# Side-chain preferences of a minibinder against a clostridial dUTPase

An arginine on a strand of deoxyuridine 5'-triphosphate nucleotidohydrolase (dUTPase) from Clostridia stands out in a site made mostly of loops. This enzyme is the target of a 94-residue minibinder. All structures and binding effects described here are computed estimates and would need to be confirmed by experiment.

Target sequence: MQLNIKLLREGAAVPEYQTEGAAALDLRACLDAPVTLAPGARAKIPTGVAIELPAGCAGFVMARSGLSSRHGVALANGVGLIDPDYRGEVCATLQNSGDAPFTVCHGDRVAQLCIVPFVQVSCVLCEALSDTARGEGGHGSTGVR

Starting binder sequence: GFDAEDLEIEDVYPVLYKGRIVYAISFTYDDDPRYEGDAYVNEDGELVKIIAYNIDEDELYEIEQEPVKVDISDRDEVREILVERMDEFLESLQ

Structure prediction before any mutation:
């Protein structure tokens, strides 16, 4: 399976899997100057990359665990969803939930991109749903034990 | 001057540079001054650019390089060349 990519500016990095068997591609910042996020601030970090998703796939822009666990920096939207017809620049909107300034430099790994197959459904309104052994118990049917 | 023992190669990744794909060798320098940056090596194996961010002074340098052959698989060679080229640049600022 192939992901078509376009590099939009000088210094834009080709997205890569960091390890064999990795689930997501690294996304790197493509910046003319460093961006410093004060505590509580957010900024939209461009990658210089546009993508063409394979048919039936979406893109999830996800936080890197190292940024969130060590610096308190996360994606402002949690997970960025890229629909199949989006051709704009992929960006990561970072938010600093930590207590110290955090600086993003050109080339820094700021997010990761996971390509995910999806299904589209027609919603059918029903007055009743079919019975199952679990029934309505999905939200704690076994209790808190 | 820079000490090769304090310079670490963090990653090698492809980037767009002057209409071609080159390899960016990501590095950090953890001494005084502290730096992080990328060194661009073209497909002919030549170092052509260094981008270096001085963390302590919040200053970014984009340094065109006179081409020099480097073997990107030889991490010690890459470190020695980066130290030499960074030292030359920093001396030019004085």
């Amino acid at each position: 399976m192939q992901l078509n990519i376009k590099l939009l500016r000088e210094g834009a990095a080709v997205p890569e899997y960091q390890t064999e068997g990795a689930a997501a591609l690294d996304l790197r910042a493509c910046l003319d100057a460093p961006v410093t996020l004060a505590p509580g601030a957010r900024a939209k970090i461009p990658t210089g990359v546009a993508i063409e998703l394979p048919a039936g796939c979406a893109g999830f822009v996800m936080a890197r665990s190292g940024l969130s666990s060590r610096h308190g920096v996360a994606l402002a939207n949690g997970v960025g969803l890229i629909d199949p017809d989006y051709r704009g620049e992929v960006c990561a909107t970072l938010q600093n939930s930590g207590d110290a300034p955090f600086t993003v430099c050109h080339g820094d790994r700021v997010a990761q991109l996971c390509i995910v197959p999806f299904v589209q459904v027609s919603c059918v309104l029903c007055e009743a749903l079919s019975d199952t052994a679990r029934g309505e118990g999905g939200h704690g049917s076994t209790g808190v034990r | 001057g820079f000490d090769a023992e304090d310079l670490e190669i963090e990653d090698v990744y492809p980037v767009l540079y002057k209409g071609r794909i080159v390899y960016a060798i990501s590095f950090t320098y953890d001494d005084d001054p502290r730096y992080e940056g990328d060194a661009y090596v073209n497909e002919d194996g030549e170092l052509v650019k260094i981008i270096a961010y001085n963390i302590d002074e919040d200053e970014l340098y984009e340094i065109e390089q006179e081409p020099v052959k480097v073997d990107i698989s030889d991490r010690d060679e890459v470190r020695e060349i980066l130290v030499e080229r960074m030292d030359e640049f920093l001396e030019s600022l004085q």

The binder's first strand runs along a target loop, its Pro14 and Leu16 making backbone hydrogen bonds with target Val14, Gly11 and Ala12. Binder Asp11 forms a salt bridge with the arginine, Arg28, while binder Tyr53 lies against target Pro34, Thr103 and Cys105. Each variant is made from, and compared with, the parent sequence, meaning the best design up to that point.

## The surface around target His106 and Gly107

The first variant changes binder aspartate 38 to valine on the third strand, where the aspartate grazes target His106 and Gly107. Predicted affinity is higher, and the replacement is kept. Val38 only brushes His106, while binder Glu36 gains contact with target Cys105. Valine's preference for strands may matter more than its direct contact.

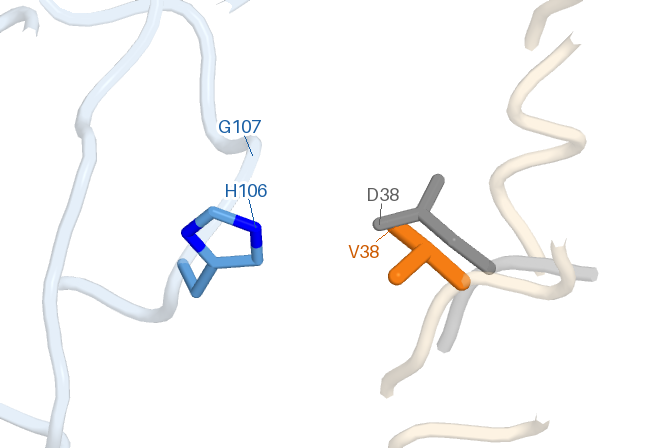
Aspartate 38 to valine beside target His106 and Gly107, with the old side chain gray, the new one orange and target residues blue. In every panel, a dashed line is a polar contact in that particular model; the description keeps to bonds found in a majority of the models.

On the same strand, tyrosine 40 to glutamine replaces a residue that hydrogen bonds to target His106. The variant comes out behind in the prediction and is dropped. Gln40 finds no lasting partner, probably because it lacks the tyrosine's reach and rigidity.

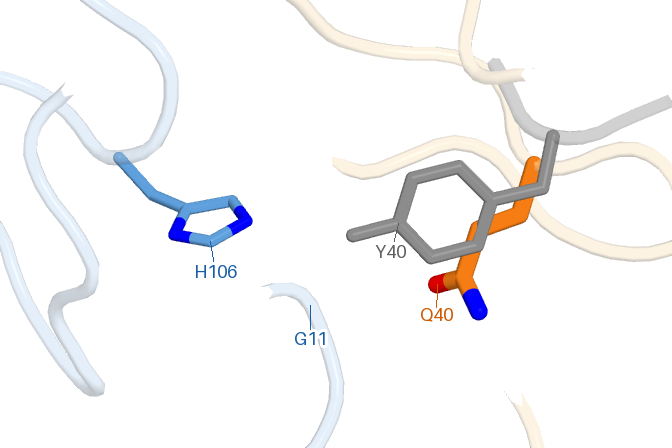
Tyrosine 40 to glutamine, with target Gly11 and His106.

Tyrosine 13 to phenylalanine removes the hydroxyl from a first-strand ring resting against target Ala13 and Arg28. This is computed to be favorable and enters the parent sequence. Phe13 keeps both contacts and, in some models, reaches target Gly107, suggesting that a wholly nonpolar ring settles more easily here.

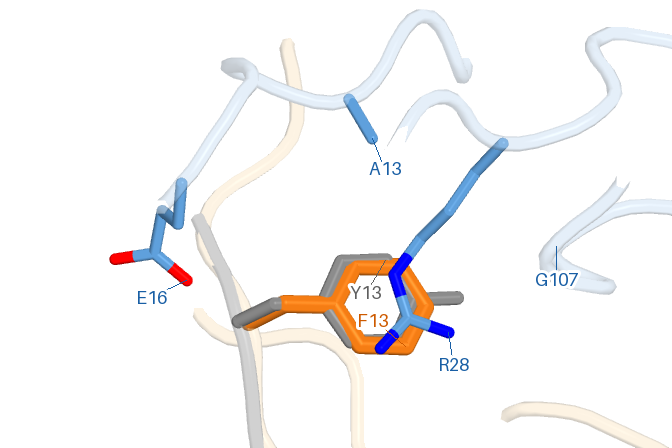
Tyrosine 13 to phenylalanine among target Ala13, Glu16, Arg28 and Gly107.

## The binder's sheet and adjoining loops

The next variant pairs isoleucine 55 to phenylalanine, in a loop, with isoleucine 81 to valine, in the helix. Neither isoleucine consistently meets the target. The result is a predicted gain, and both are carried forward. Phe55 now lies against target Thr103 while Val81 makes no stable contact, so the ring is the likelier contributor, although the pair is not separated.

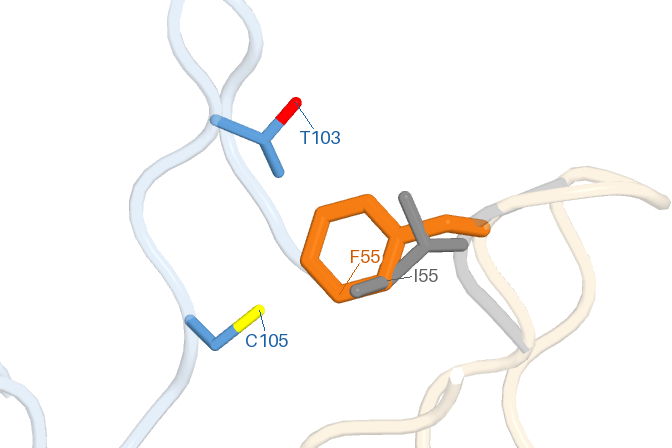
Isoleucine 55 to phenylalanine, with target Thr103 and Cys105.

Phenylalanine 13 to tyrosine, isoleucine 21 to aspartate and glutamate 36 to threonine are made together. Phe13 contacts target Ala13 and Arg28, second-strand Ile21 skims target Leu7 and Val14, and third-strand Glu36 meets target Cys105 near Asp108. Predicted affinity is far lower, and the variant is discarded. It cannot be placed reliably on the target, so contacts offer no explanation, though a new charge beside nonpolar residues could be costly.

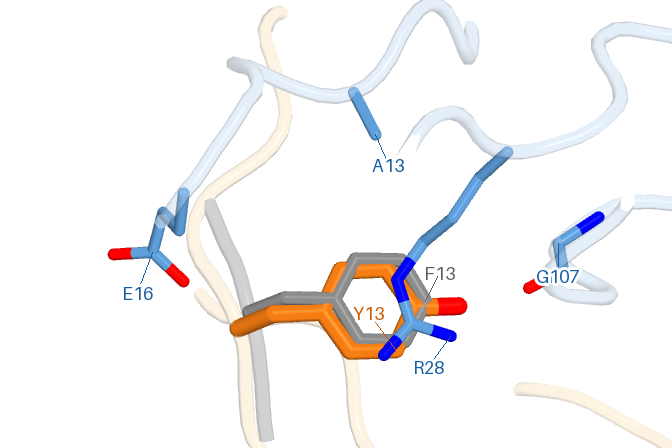
Phenylalanine 13 to tyrosine, laid onto the parent's pose near target Ala13, Glu16, Arg28 and Gly107.

Another variant combines proline 14 to aspartate, valine 38 to glutamine and tyrosine 53 to glutamate. The proline rests against target Val14 and Glu16, the valine grazes target His106 and Gly107, and the fourth-strand tyrosine covers target Pro34, Thr103 and Cys105. A large predicted loss leaves the parent sequence unchanged. Asp14 preserves the backbone bond and Gln38 bonds to the His106 backbone, but the Glu16 and Thr103 contacts disappear, as does that of binder Leu60 with Pro34. The added hydrogen bond apparently cannot repay the lost packing.

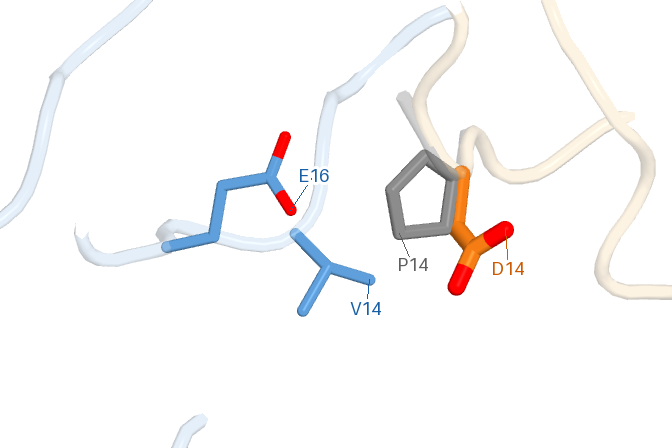
Proline 14 to aspartate, with target Val14 and Glu16.

Aspartate 11 to asparagine comes with valine 12 to alanine and isoleucine 51 to leucine. Asp11 pairs with target Arg28, hydrogen bonds to target Gln18 and lies near target Asp26; the other two lightly touch target Glu16 and His106, respectively. The combination is expected to reduce affinity and is not kept. Asn11 holds no partner, although Leu51 settles against His106 and binder Glu10 bridges to target Arg28 and Arg109. Losing the aspartate's interactions is a plausible cause, but binder Leu60 also leaves target Pro34.

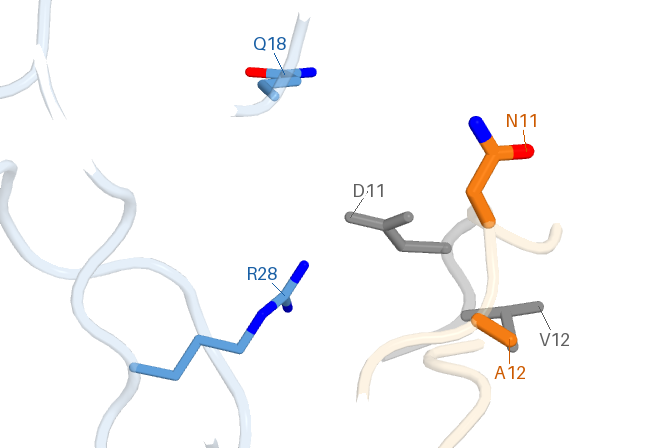
Aspartate 11 to asparagine and valine 12 to alanine, with target Gln18 and Arg28.

Valine 38 to alanine shortens the side chain bordering target His106 and Gly107. Predicted affinity is lower, so valine stays. Ala38 has no persistent contact, and binder Leu60 again loses target Pro34. This fits the idea that a branched, strand-favoring residue helps hold the sheet in position.

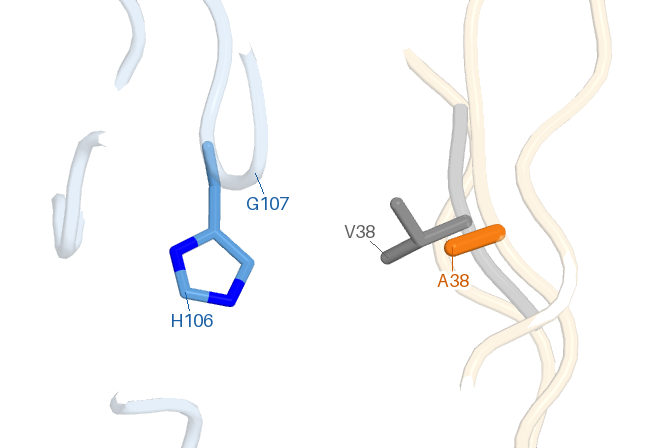
Valine 38 to alanine, with target His106 and Gly107.

Proline 33 to serine alters a binder loop residue with no regular target partner. Predicted affinity is essentially unchanged, and the parent sequence retains proline. Serine likewise stays clear of the target, which probably explains the indifference.

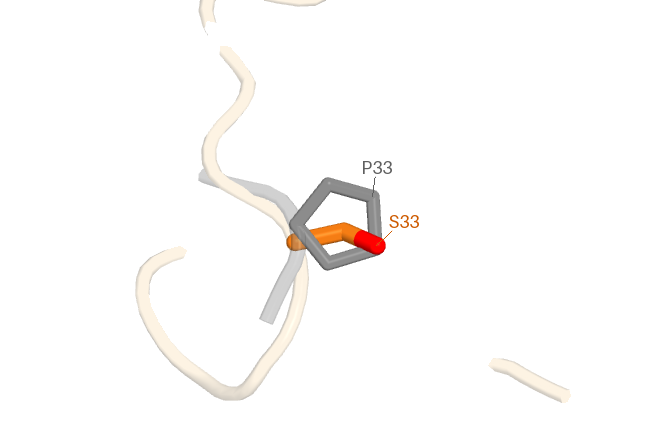
Proline 33 to serine, with no target residue close enough to draw.

Phenylalanine 13 to tryptophan, tyrosine 17 to leucine and phenylalanine 55 to leucine exchange three aromatic residues. Phe13 sits against target Ala13 and Arg28, Tyr17 brushes target Glu10, and Phe55 meets target Thr103. The variant falls far behind in the prediction and is rejected. No dependable bound arrangement emerges; tryptophan may be too bulky, but its effect cannot be separated from the others.

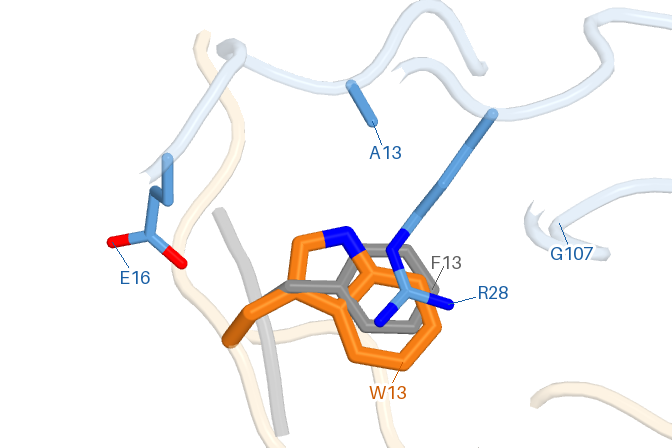
Phenylalanine 13 to tryptophan, superimposed on the parent's pose near target Ala13, Glu16, Arg28 and Gly107.

Phenylalanine 55 to leucine is then paired with leucine 60 to lysine on the fifth strand. The original residues contact target Thr103 and Pro34, respectively. The pair is computed to be unfavorable and is set aside. Leu55 merely skims target Cys105, and Lys60 hydrogen bonds to the backbone of target Asp32. An exposed polar bond seems a poor exchange for nonpolar coverage of this patch.

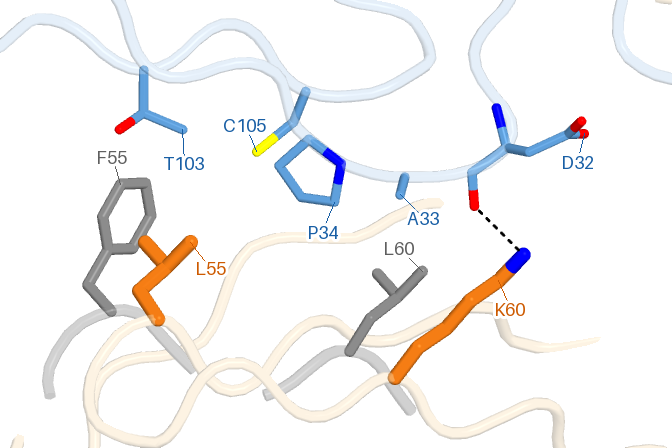
Leucine 60 to lysine and phenylalanine 55 to leucine, with target Asp32, Pro34, Thr103 and Cys105.

## The first strand and its partner loop

Aspartate 11 to tyrosine and proline 14 to tyrosine replace the partner of target Gln18 and Arg28 and the residue lying against target Val14 and Glu16. They are expected to reduce affinity greatly, and neither is adopted. The complex is too uncertain for contacts to be read, though a lost salt bridge and crowding by large rings are both possible causes.

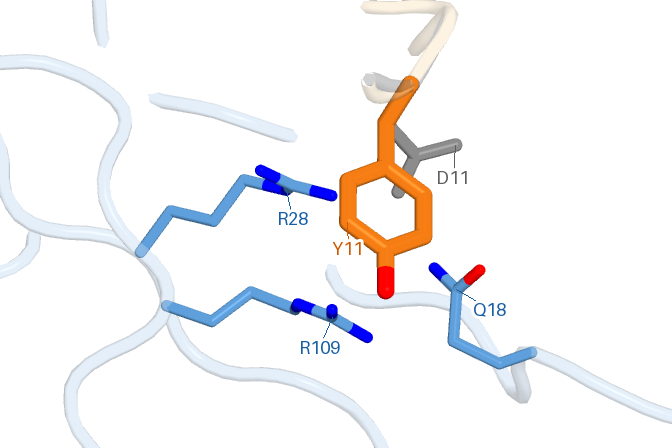
Aspartate 11 to tyrosine, laid onto the parent's pose near target Gln18, Arg28 and Arg109.

Valine 15 to asparagine puts an amide where the binder nestles against target Ala12 and Ala13. This single replacement brings a large predicted loss, and valine remains. The variant has no trustworthy placement on the target. Asparagine is polar and less suited to strands, so it may both mismatch the alanines and disturb the neighboring backbone bonds.

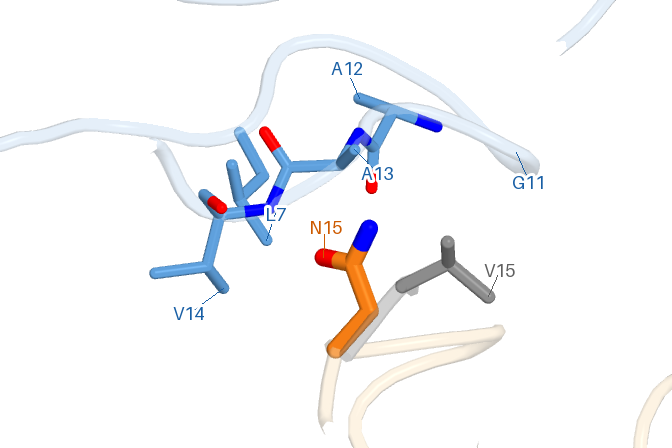
Valine 15 to asparagine, overlaid on the parent's pose near target Leu7 and Gly11 through Val14.

Leucine 16 to aspartate changes a residue whose side chain meets target Leu7 and Arg9 and whose backbone bonds to target Gly11 and Ala12. The prediction comes out about level, and leucine is retained. Asp16 preserves the backbone bonds and the Leu7 contact. At target Glu10, a salt bridge from binder Lys49 appears as the backbone bond from binder Lys18 is lost. Position 16 seems to contribute chiefly through its main chain, though the new bridge may offset a cost.

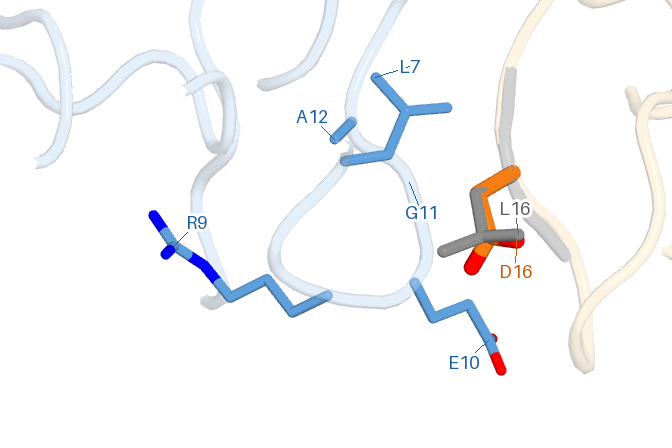
Leucine 16 to aspartate, with target Leu7 and Arg9 through Ala12.

Valine 12 to asparagine accompanies leucine 16 to isoleucine; the valine grazes target Glu16, and the leucine holds the contacts just described. Predicted affinity is much lower, so the parent sequence stands. Without a reliable model of the complex, the cause is unresolved. Isoleucine's branching near the backbone might hinder pairing, or asparagine might weaken the strand.

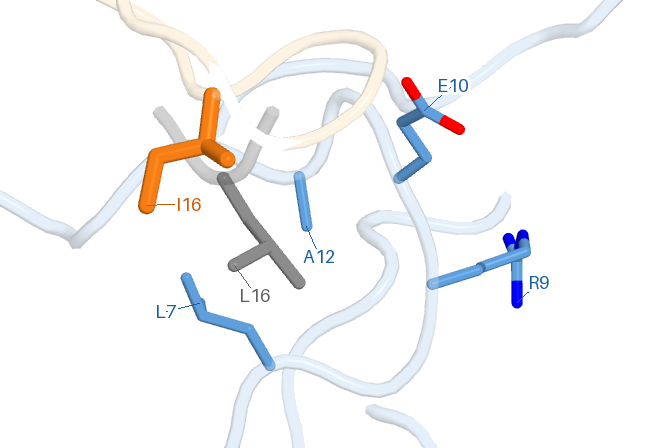
Leucine 16 to isoleucine, laid onto the parent's pose near target Leu7, Arg9, Glu10 and Ala12.

## Charged residues around the site

Tyrosine 17 to histidine, glutamate 36 to lysine and glutamate 88 to alanine form one variant. Tyr17 lightly touches target Glu10, Glu36 meets target Cys105 close to the like-charged Asp108, and helical Glu88 has no stable target contact. The set is expected to enhance affinity and is carried forward. His17 hydrogen bonds to Glu10, and Lys36 keeps the Cys105 contact while forming a salt bridge with Asp108. Turning repulsion into attraction is a likely benefit, although no replacement can be credited alone.

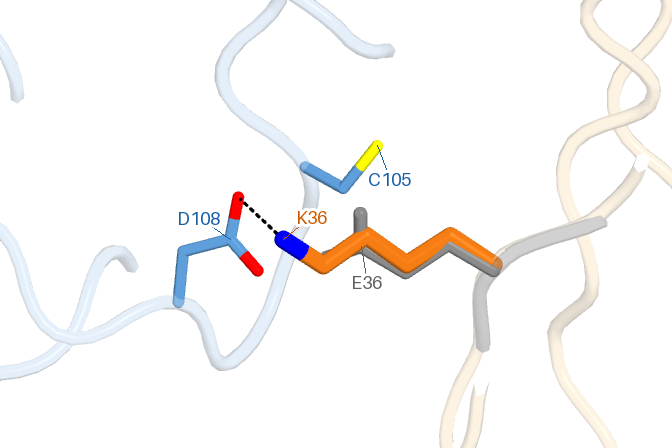
Glutamate 36 to lysine, with target Cys105 and Asp108.

Phenylalanine 13 to glutamate substitutes an acid for the ring contacting target Ala13, Arg28 and Gly107. It comes out behind in the prediction, and phenylalanine stays. Glu13 forms a salt bridge with Arg28 but loses Ala13 and Gly107 and approaches target Glu16. Lost packing and charge repulsion probably outweigh the new ion pair.

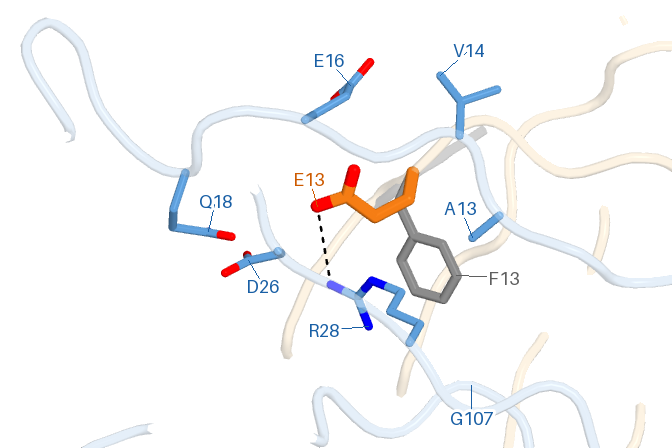
Phenylalanine 13 to glutamate among target Ala13, Glu16, Arg28 and Gly107.

## The interface as a whole

The best design comes out far ahead of the start in the prediction. It carries tyrosine 13 to phenylalanine, tyrosine 17 to histidine, glutamate 36 to lysine, aspartate 38 to valine, isoleucine 55 to phenylalanine, isoleucine 81 to valine and glutamate 88 to alanine, and its interface is modelled with confidence.

Final binder sequence: GFDAEDLEIEDVFPVLHKGRIVYAISFTYDDDPRYKGVAYVNEDGELVKIIAYNFDEDELYEIEQEPVKVDISDRDEVREVLVERMDAFLESLQ

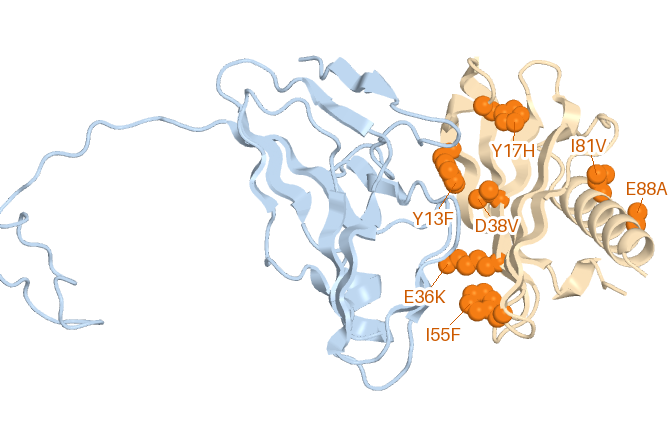
The final complex, with the target pale blue, the binder pale orange and side chains that differ from the start as orange spheres.

The predictions favor a binder strand that pairs through the backbone of positions 14 and 16 with the target's Gly11 to Val14 loop. Along it, they prefer valine at 15 against the target alanines, phenylalanine at 13 against Arg28, and probably an acid at 11, which in the final design pairs with target Arg28 and Arg109.

Across the rest of the binder, they favor valine at 38 and a tyrosine at 40 that reaches target His106. Evidence from combined replacements also supports rings at 53 and 55 and leucine at 60 over target Pro34, Thr103 and Cys105, a positive charge at 36 facing target Asp108, and a hydrogen-bond donor at 17 for target Glu10.

The predictions argue against asparagine at binder position 15 and, less directly, against added bulk at 11, 13 and 14. Although position 16 tolerates aspartate, they generally disfavor giving up nonpolar packing for an isolated hydrogen bond or salt bridge.